# Editing a nanobody against a DUF1488 family protein

The target was a DUF1488 family protein from a Hyphomicrobiales bacterium.

Target sequence: MPLRRLKDMYLLQDGVRFLMVDDEGSTLICRVSHEALRDQADRLHFVATDDAIFEEYRELIEDIASEAFDAGGPLDHQGRILVTSEAMARATRSA

Starting nanobody, numbered sequentially like the target: DVQLVESGGGLVQPGGSLRLSCAASESILSLILIAWYRQGPGEQRELVAVIENDGGLMYADSVKGRFTISRDNAKNMVYLLMSNLRPEDTAVYYCNRDGKSPWGQGTQVTVSS

Folding the sequences together gives this model.
């Protein structure tokens, strides 16, 4: 089931941490790694800050987080749903 | 299940301050996040502030710079310090671990001149 964005708020720490909500109303903590954001910018031949890259690709990142939630991972060391560079590369090729 | 009980609400004038408390029935060390929500008259419940188990903090734009969430793991307490309160902050405030039932009774905050 796709996760929904829970407000626009996010935190720049170890990449970007952001909040989503599942169909049962549970609040879930997600993270896209700094590496994933930098690799996305490199792949598309631009330079930007983590927040700028996150804002540009936020819908894609959220879709990947939904897929990771359904798959039961990957998670980071703190248990956050993790959006990886590989997942972003795969999703970008499919677009 | 961890039970969370809100307290500390009251009537306060605009510009005033108030500290809300959230008491947990069990250790909060294993909870990845705890959050404060609020529900104003005729409104849907909205997320206000989040504290993660590693100390990460997130705030709704409407409260940034005025509200501070904190936790005391030894006491199993989470706090919301509200400063420079405005009439639109009037709501029942809830703390919750995952954004769904069961919800506590909440604590009423009324900001009125």
């Amino acid at each position: 089931m796709p996760l929904r964005r829970l407000k626009d708020m996010y935190l720049l720490q170890d990449g970007v941490r952001f909040l989503m909500v599942d169909d049962e109303g549970s609040t879930l903590i997600c993270r896209v790694s700094h590496e994933a954001l930098r690799d996305q910018a490199d792949r598309l031949h631009f330079v930007a800050t983590d927040d700028a890259i996150f804002e540009e690709y936020r819908e894609l990142i959220e879709d990947i987080a939904s897929e990771a939630f359904d798959a039961g991972g990957p998670l980071d060391h703190q248990g956050r749903i993790l959006v990886t560079s590989e997942a972003m590369a795969r999703a970008t090729r499919s677009a | 299940d961890v039970q969370l009980v809100e307290s500390g609400g009251g009537l306060v004038q605009p510009g005033g301050s108030l500290r809300l408390s959230c008491a947990a029935s069990e250790s909060i060390l294993s909870l990845i996040l705890i959050a404060w929500y609020r529900q104003g008259p005729g409104e849907q419940r909205e997320l206000v502030a989040v504290i993660e188990n590693d100390g990460g903090l997130m705030y709704a734009d409407s409260v940034k710079g005025r509200f501070t969430i904190s936790r005391d793991n030894a006491k199993n307490m989470v706090y919301l310090l509200m400063s420079n309160l405005r009439p639109e902050d009037t709501a029942v405030y809830y703390c919750n671990r995952d954004g769904k039932s069961p919800w506590g009774q909440g604590t009423q905050v009324t900001v009125s001149s």

All structures and binding outcomes here are computed predictions, with no experiments behind them.

## Contacts along the target's strands

The binder mutant carrying E52M and Y59W was predicted to engage the target less strongly than the reference, the best design so far and initially the starting nanobody. In CDR2, E52 had formed salt bridges with target R17 and R80, whereas M52 only packed against target L11 and I29. W59 gained packing on target M9, while binder L47 lost it. The missing salt bridges were a likely cause, but the edits were not tested separately.

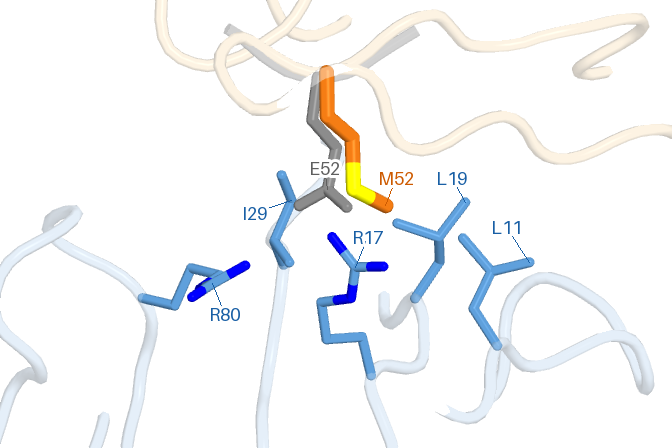
E52M near target L11, R17, L19, I29 and R80, with the old side chain gray, the new one orange and target residues blue. Only one of the repeated predictions is pictured each time, with dashes for its possible hydrogen bonds; a bond that most other predictions lack is treated as absent in the text.

D98L, in CDR3, gave a far worse prediction than the reference. The backbone of D98 had hydrogen-bonded to that of target T27, and with leucine the complex could not be modelled reliably. A bulky, nonpolar side chain may have disturbed that pairing.

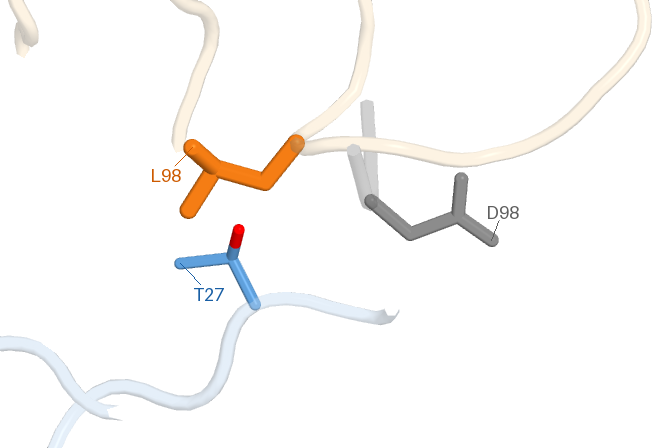
D98L beside target T27.

M58E seemed to diminish predicted affinity sharply. M58 in CDR2 had rested against target L11, R17 and L19, but the mutant found no dependable binding position. Despite the nearby arginine, placing a charge against two leucines was probably costly.

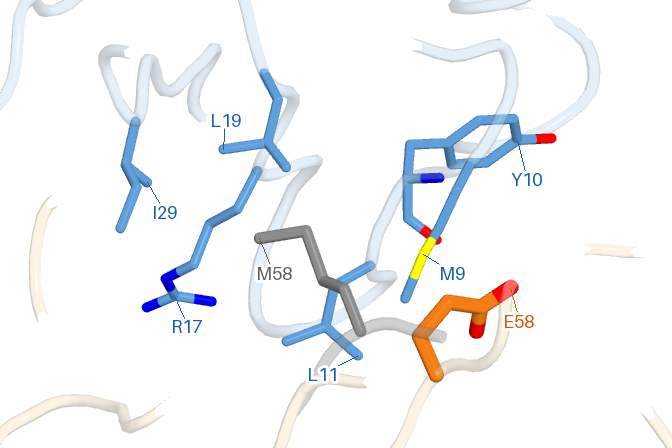
M58E among target M9, Y10, L11, R17, L19 and I29.

For L33Q, in CDR1, predicted binding moved downward. L33 had packed against target I29, a contact for which polar glutamine is presumably less suited, and the mutant's placement was uncertain.

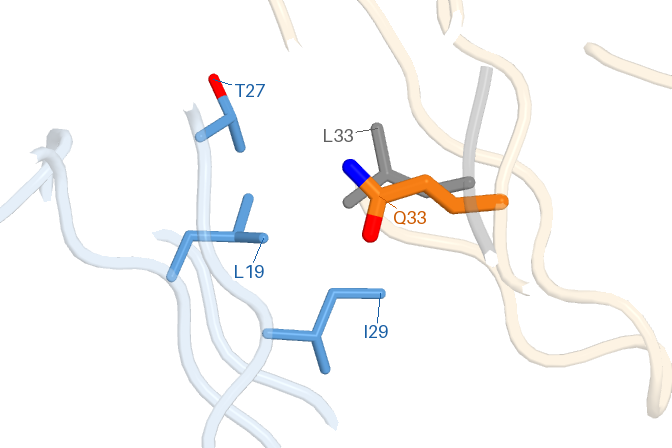
L33Q near target L19, T27 and I29.

## Around the arginines and the Q78 loop

The D54Y mutant was predicted to bind far less strongly than the reference. D54 in CDR2 had formed salt bridges with both target R17 and R80. Tyrosine removed the charge and added bulk, and no convincing complex emerged.

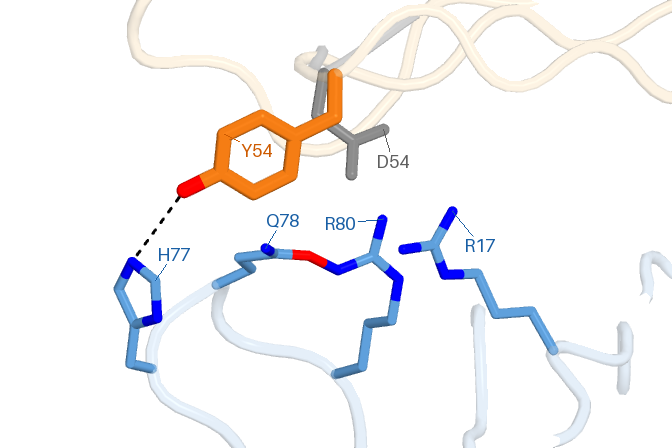
D54Y with target R17, H77, Q78 and R80.

Set against the reference, D54T was computed to be worse. Threonine is close to aspartate in size, yet this mutant also lacked a reliable model, suggesting that a small polar group could not replace the charge.

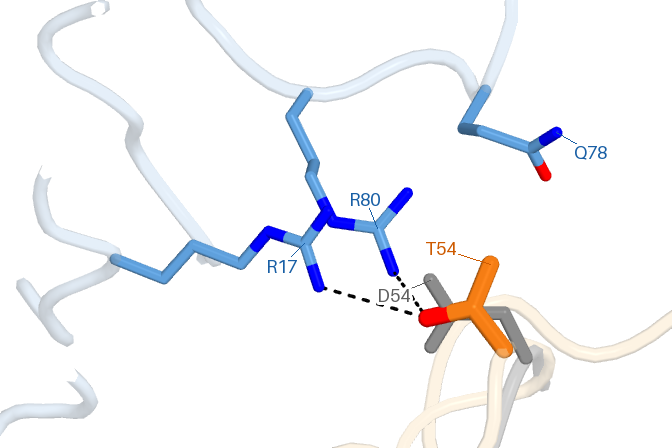
D54T with target R17, Q78 and R80.

D54P appeared to reduce predicted affinity greatly. Proline cannot form the two salt bridges and also constrains the backbone, either of which might explain why the binder had no well-defined position.

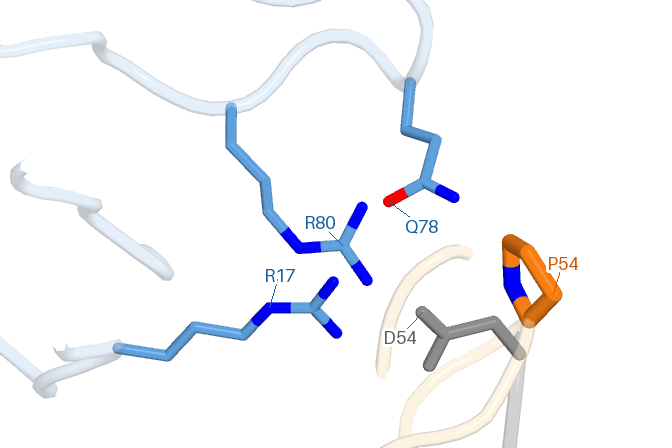
D54P near target R17, Q78 and R80.

With I32Q, in CDR1, predicted binding showed no clear shift. I32 had packed against target I29 and G79. Glutamine kept the I29 contact and hydrogen-bonded to the backbone of target Q78 and G79, while binder M58 lost its packing on target R17. Gains and losses may have cancelled, and the edit was not kept.

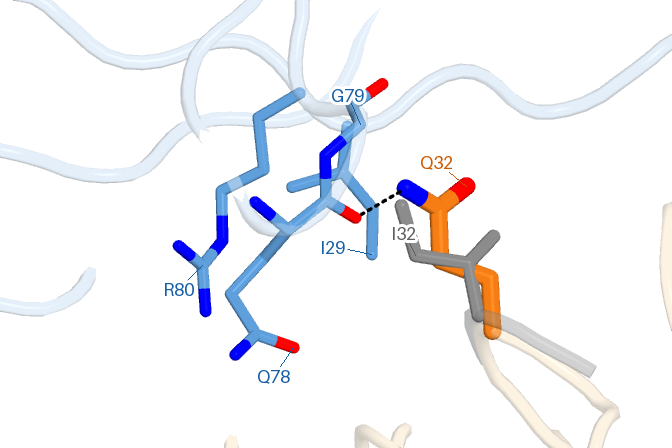
I32Q beside target I29, Q78, G79 and R80.

The D54E mutant engaged the target less strongly than the reference in the prediction. Glutamate preserved both salt bridges, and it and binder N53 gained hydrogen bonds to target Q78, although M58 again lost its packing on target R17. The longer side chain perhaps fitted the arginines less comfortably. The starting nanobody remained the reference.

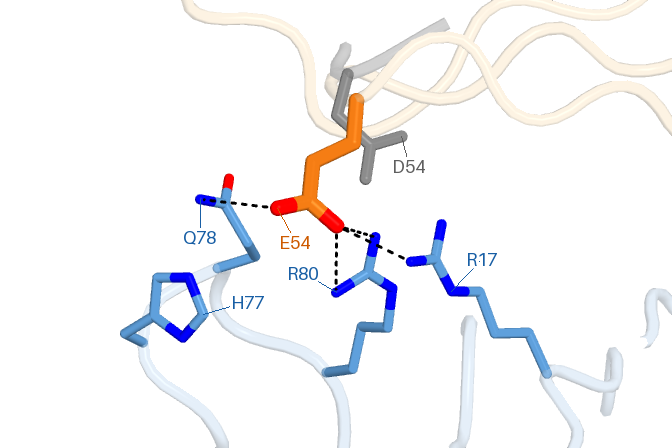
D54E with target R17, H77, Q78 and R80.

## Contacts with the target's M9 and E24 regions

The CDR3 pair G99A and K100S was computed to be worse than the reference. K100 had formed a salt bridge with target E24, and had packed against and hydrogen-bonded to target S26. Serine offered E24 only a hydrogen bond. Both new residues made backbone hydrogen bonds to S26, but binder D98 lost its pairing with target T27. The lost charge or a shifted backbone could have been responsible, and neither edit could be singled out.

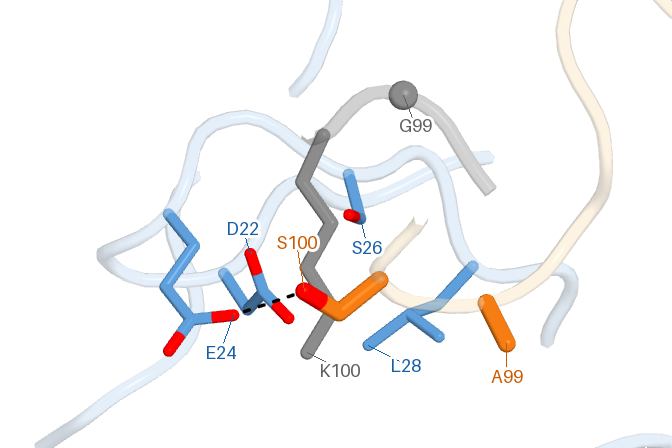
K100S and G99A near target D22, E24, S26 and L28, with the old binder laid onto the new pose.

Y59I seemed to enhance predicted affinity, and this mutant became the reference. Both tyrosine and isoleucine only grazed target M9, so direct contact did not explain the gain. Elsewhere, binder N53 gained a hydrogen bond to target Q78 and M58 packed against target Y10, hinting that CDR2 had settled differently.

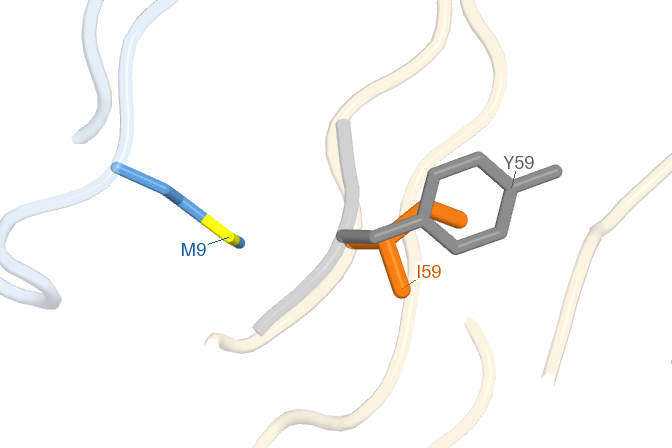
Y59I beside target M9.

For L33F together with K100R, the predicted direction was upward, and both edits were carried forward. F33 extended leucine's packing on target I29 to T27. In the reference model, K100 had only packed against target S26, whereas R100 lay along E24, G25 and S26, forming a salt bridge with E24 and a hydrogen bond with S26.

Binder V50 also gained contact with target L19, while I32 lost target I29 and M58 lost target Y10. A broader nonpolar ring and a longer-reaching positive group were both plausible benefits, but their contributions could not be separated.

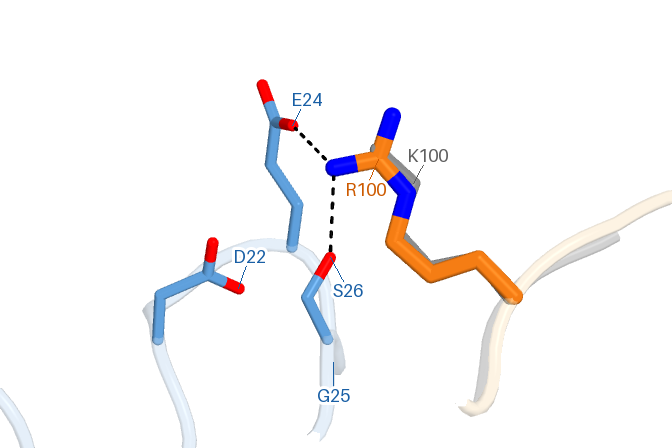
K100R with target D22, E24, G25 and S26.

On this new reference, the D54E mutant was again predicted to bind less strongly. Glutamate kept both salt bridges, added hydrogen bonds to target H77 and Q78, and no longer sat close to the like charge of target D14. These apparent gains left the decline unexplained, and aspartate stayed.

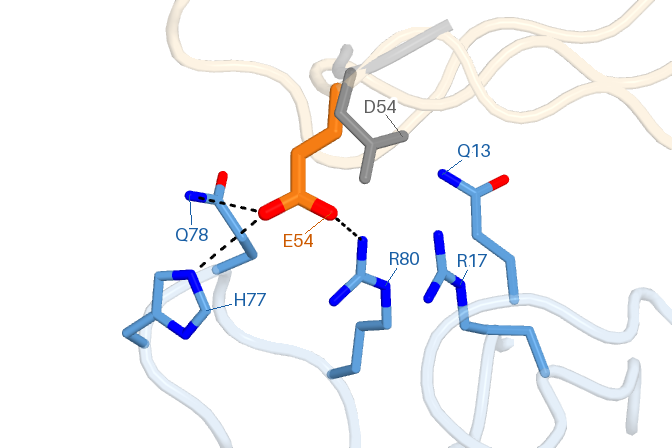
D54E among target Q13, R17, H77, Q78 and R80.

I59V was computed to be about equivalent to the reference, so isoleucine was retained. Valine, like isoleucine, merely brushed target M9, suggesting that either branched aliphatic side chain suited this peripheral position.

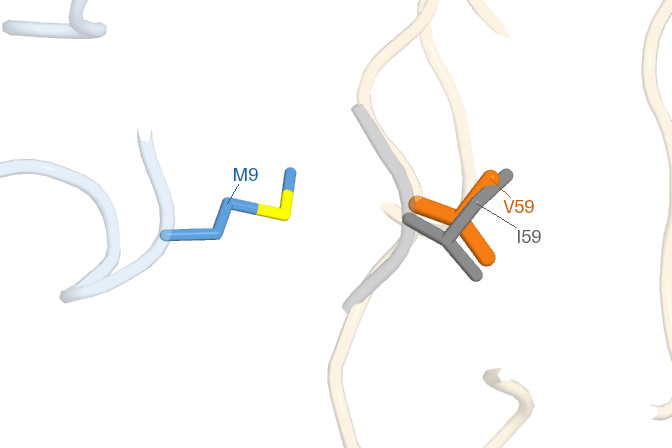
I59V beside target M9.

## CDR1 and CDR2 beside Q78

I32Q, now added to Y59I, L33F and K100R, appeared to enhance predicted affinity and joined the reference. By this stage I32 packed only against target G79. Glutamine replaced that contact with hydrogen bonds to the backbone of target Q78 and G79, although binder N53 lost its own bond to Q78. With isoleucine no longer touching target I29, there may have been less to give up than when the same edit had proved neutral.

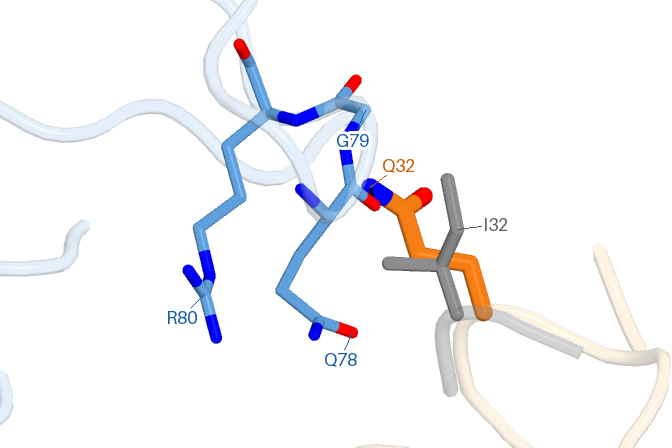
I32Q with target Q78, G79 and R80.

For N53S, in CDR2, predicted binding stayed about level, and the edit was not adopted. Serine hydrogen-bonded to target Q78, which asparagine had scarcely reached. An exposed hydrogen bond competes with water, which may be why it added little.

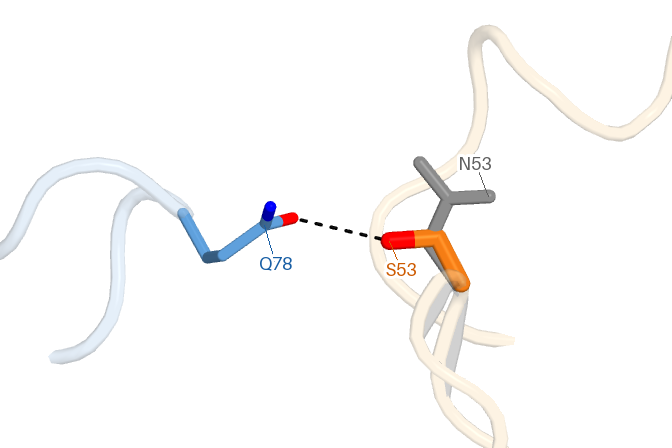
N53S beside target Q78.

With Q32 in place, the D54E mutant was once more predicted to engage the target less strongly than the reference, and was dropped. Glutamate hydrogen-bonded to target H77 and Q78, and binder M58 gained packing on target I29, but the salt bridge with target R17 was lost, leaving only R80. Taken together, the results at this position suggested that side-chain length mattered as well as charge.

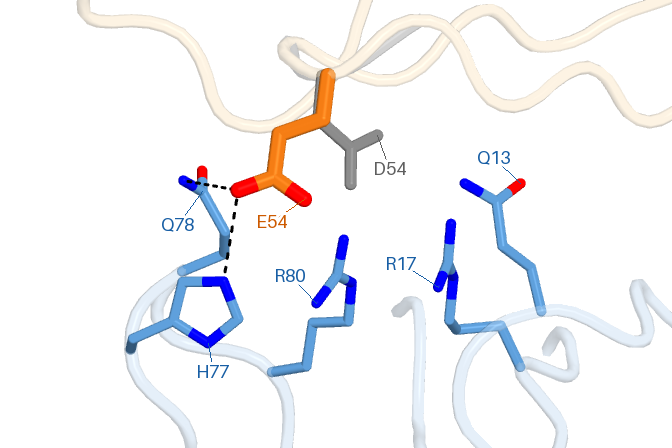
D54E near target Q13, R17, H77, Q78 and R80.

## The backbone pairing with T27

D98S was computed to be better than the reference and was kept. Serine made the same backbone hydrogen bond with target T27 as aspartate had, so the contacts did not account for the gain. Given the result with leucine, a small, polar, uncharged side chain may have accommodated this pairing best.

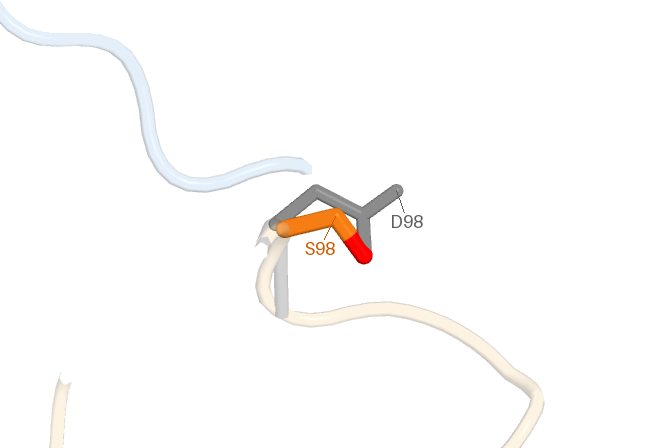
D98S, with no target residue close enough to be drawn.

## The whole interface

The best design carried I32Q, L33F, Y59I, D98S and K100R. Its interface was modelled with confidence, and it was predicted to bind far better than the starting nanobody.

Final sequence: DVQLVESGGGLVQPGGSLRLSCAASESILSLQFIAWYRQGPGEQRELVAVIENDGGLMIADSVKGRFTISRDNAKNMVYLLMSNLRPEDTAVYYCNRSGRSPWGQGTQVTVSS

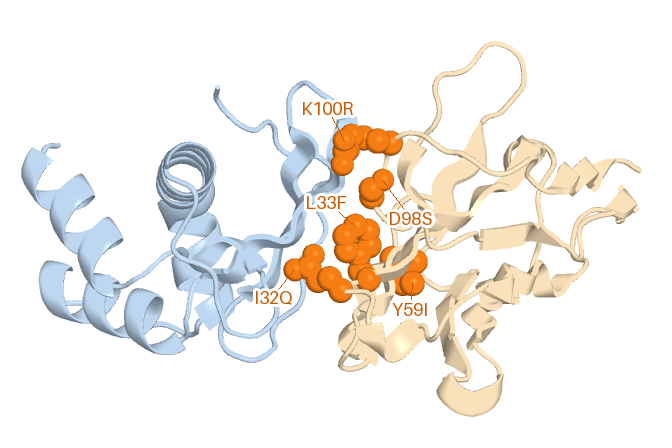
The final complex, with the target pale blue, the binder pale orange and side chains that differ from the start as orange spheres.

The predictions favored acidic binder residues facing target R17 and R80: aspartate specifically at 54, and probably glutamate at 52. They also favored nonpolar packing, with M58 against the target's M9 to L11 loop, R17 and L19, and with leucine or phenylalanine at 33 against target I29. Isoleucine or valine suited position 59.

Along the target's E24 to T27 stretch, the preferred design had a small polar residue at 98 and a positive one at 100, although R100 was only tested alongside F33. Glutamine at 32 bonded to the target's Q78 and G79 backbone, but helped only after other edits. Unedited framework residues completed the interface: Y37 hydrogen-bonded to target T27, E46 paired with target K7, and L47 packed against target L6 and K7.

The predictions argued against removing or lengthening the acid at 54, placing glutamate at 58 or glutamine at 33, and putting a bulky nonpolar residue at 98. They also discouraged judging an edit by its added contacts alone, since these helped only when the side chain suited its surroundings.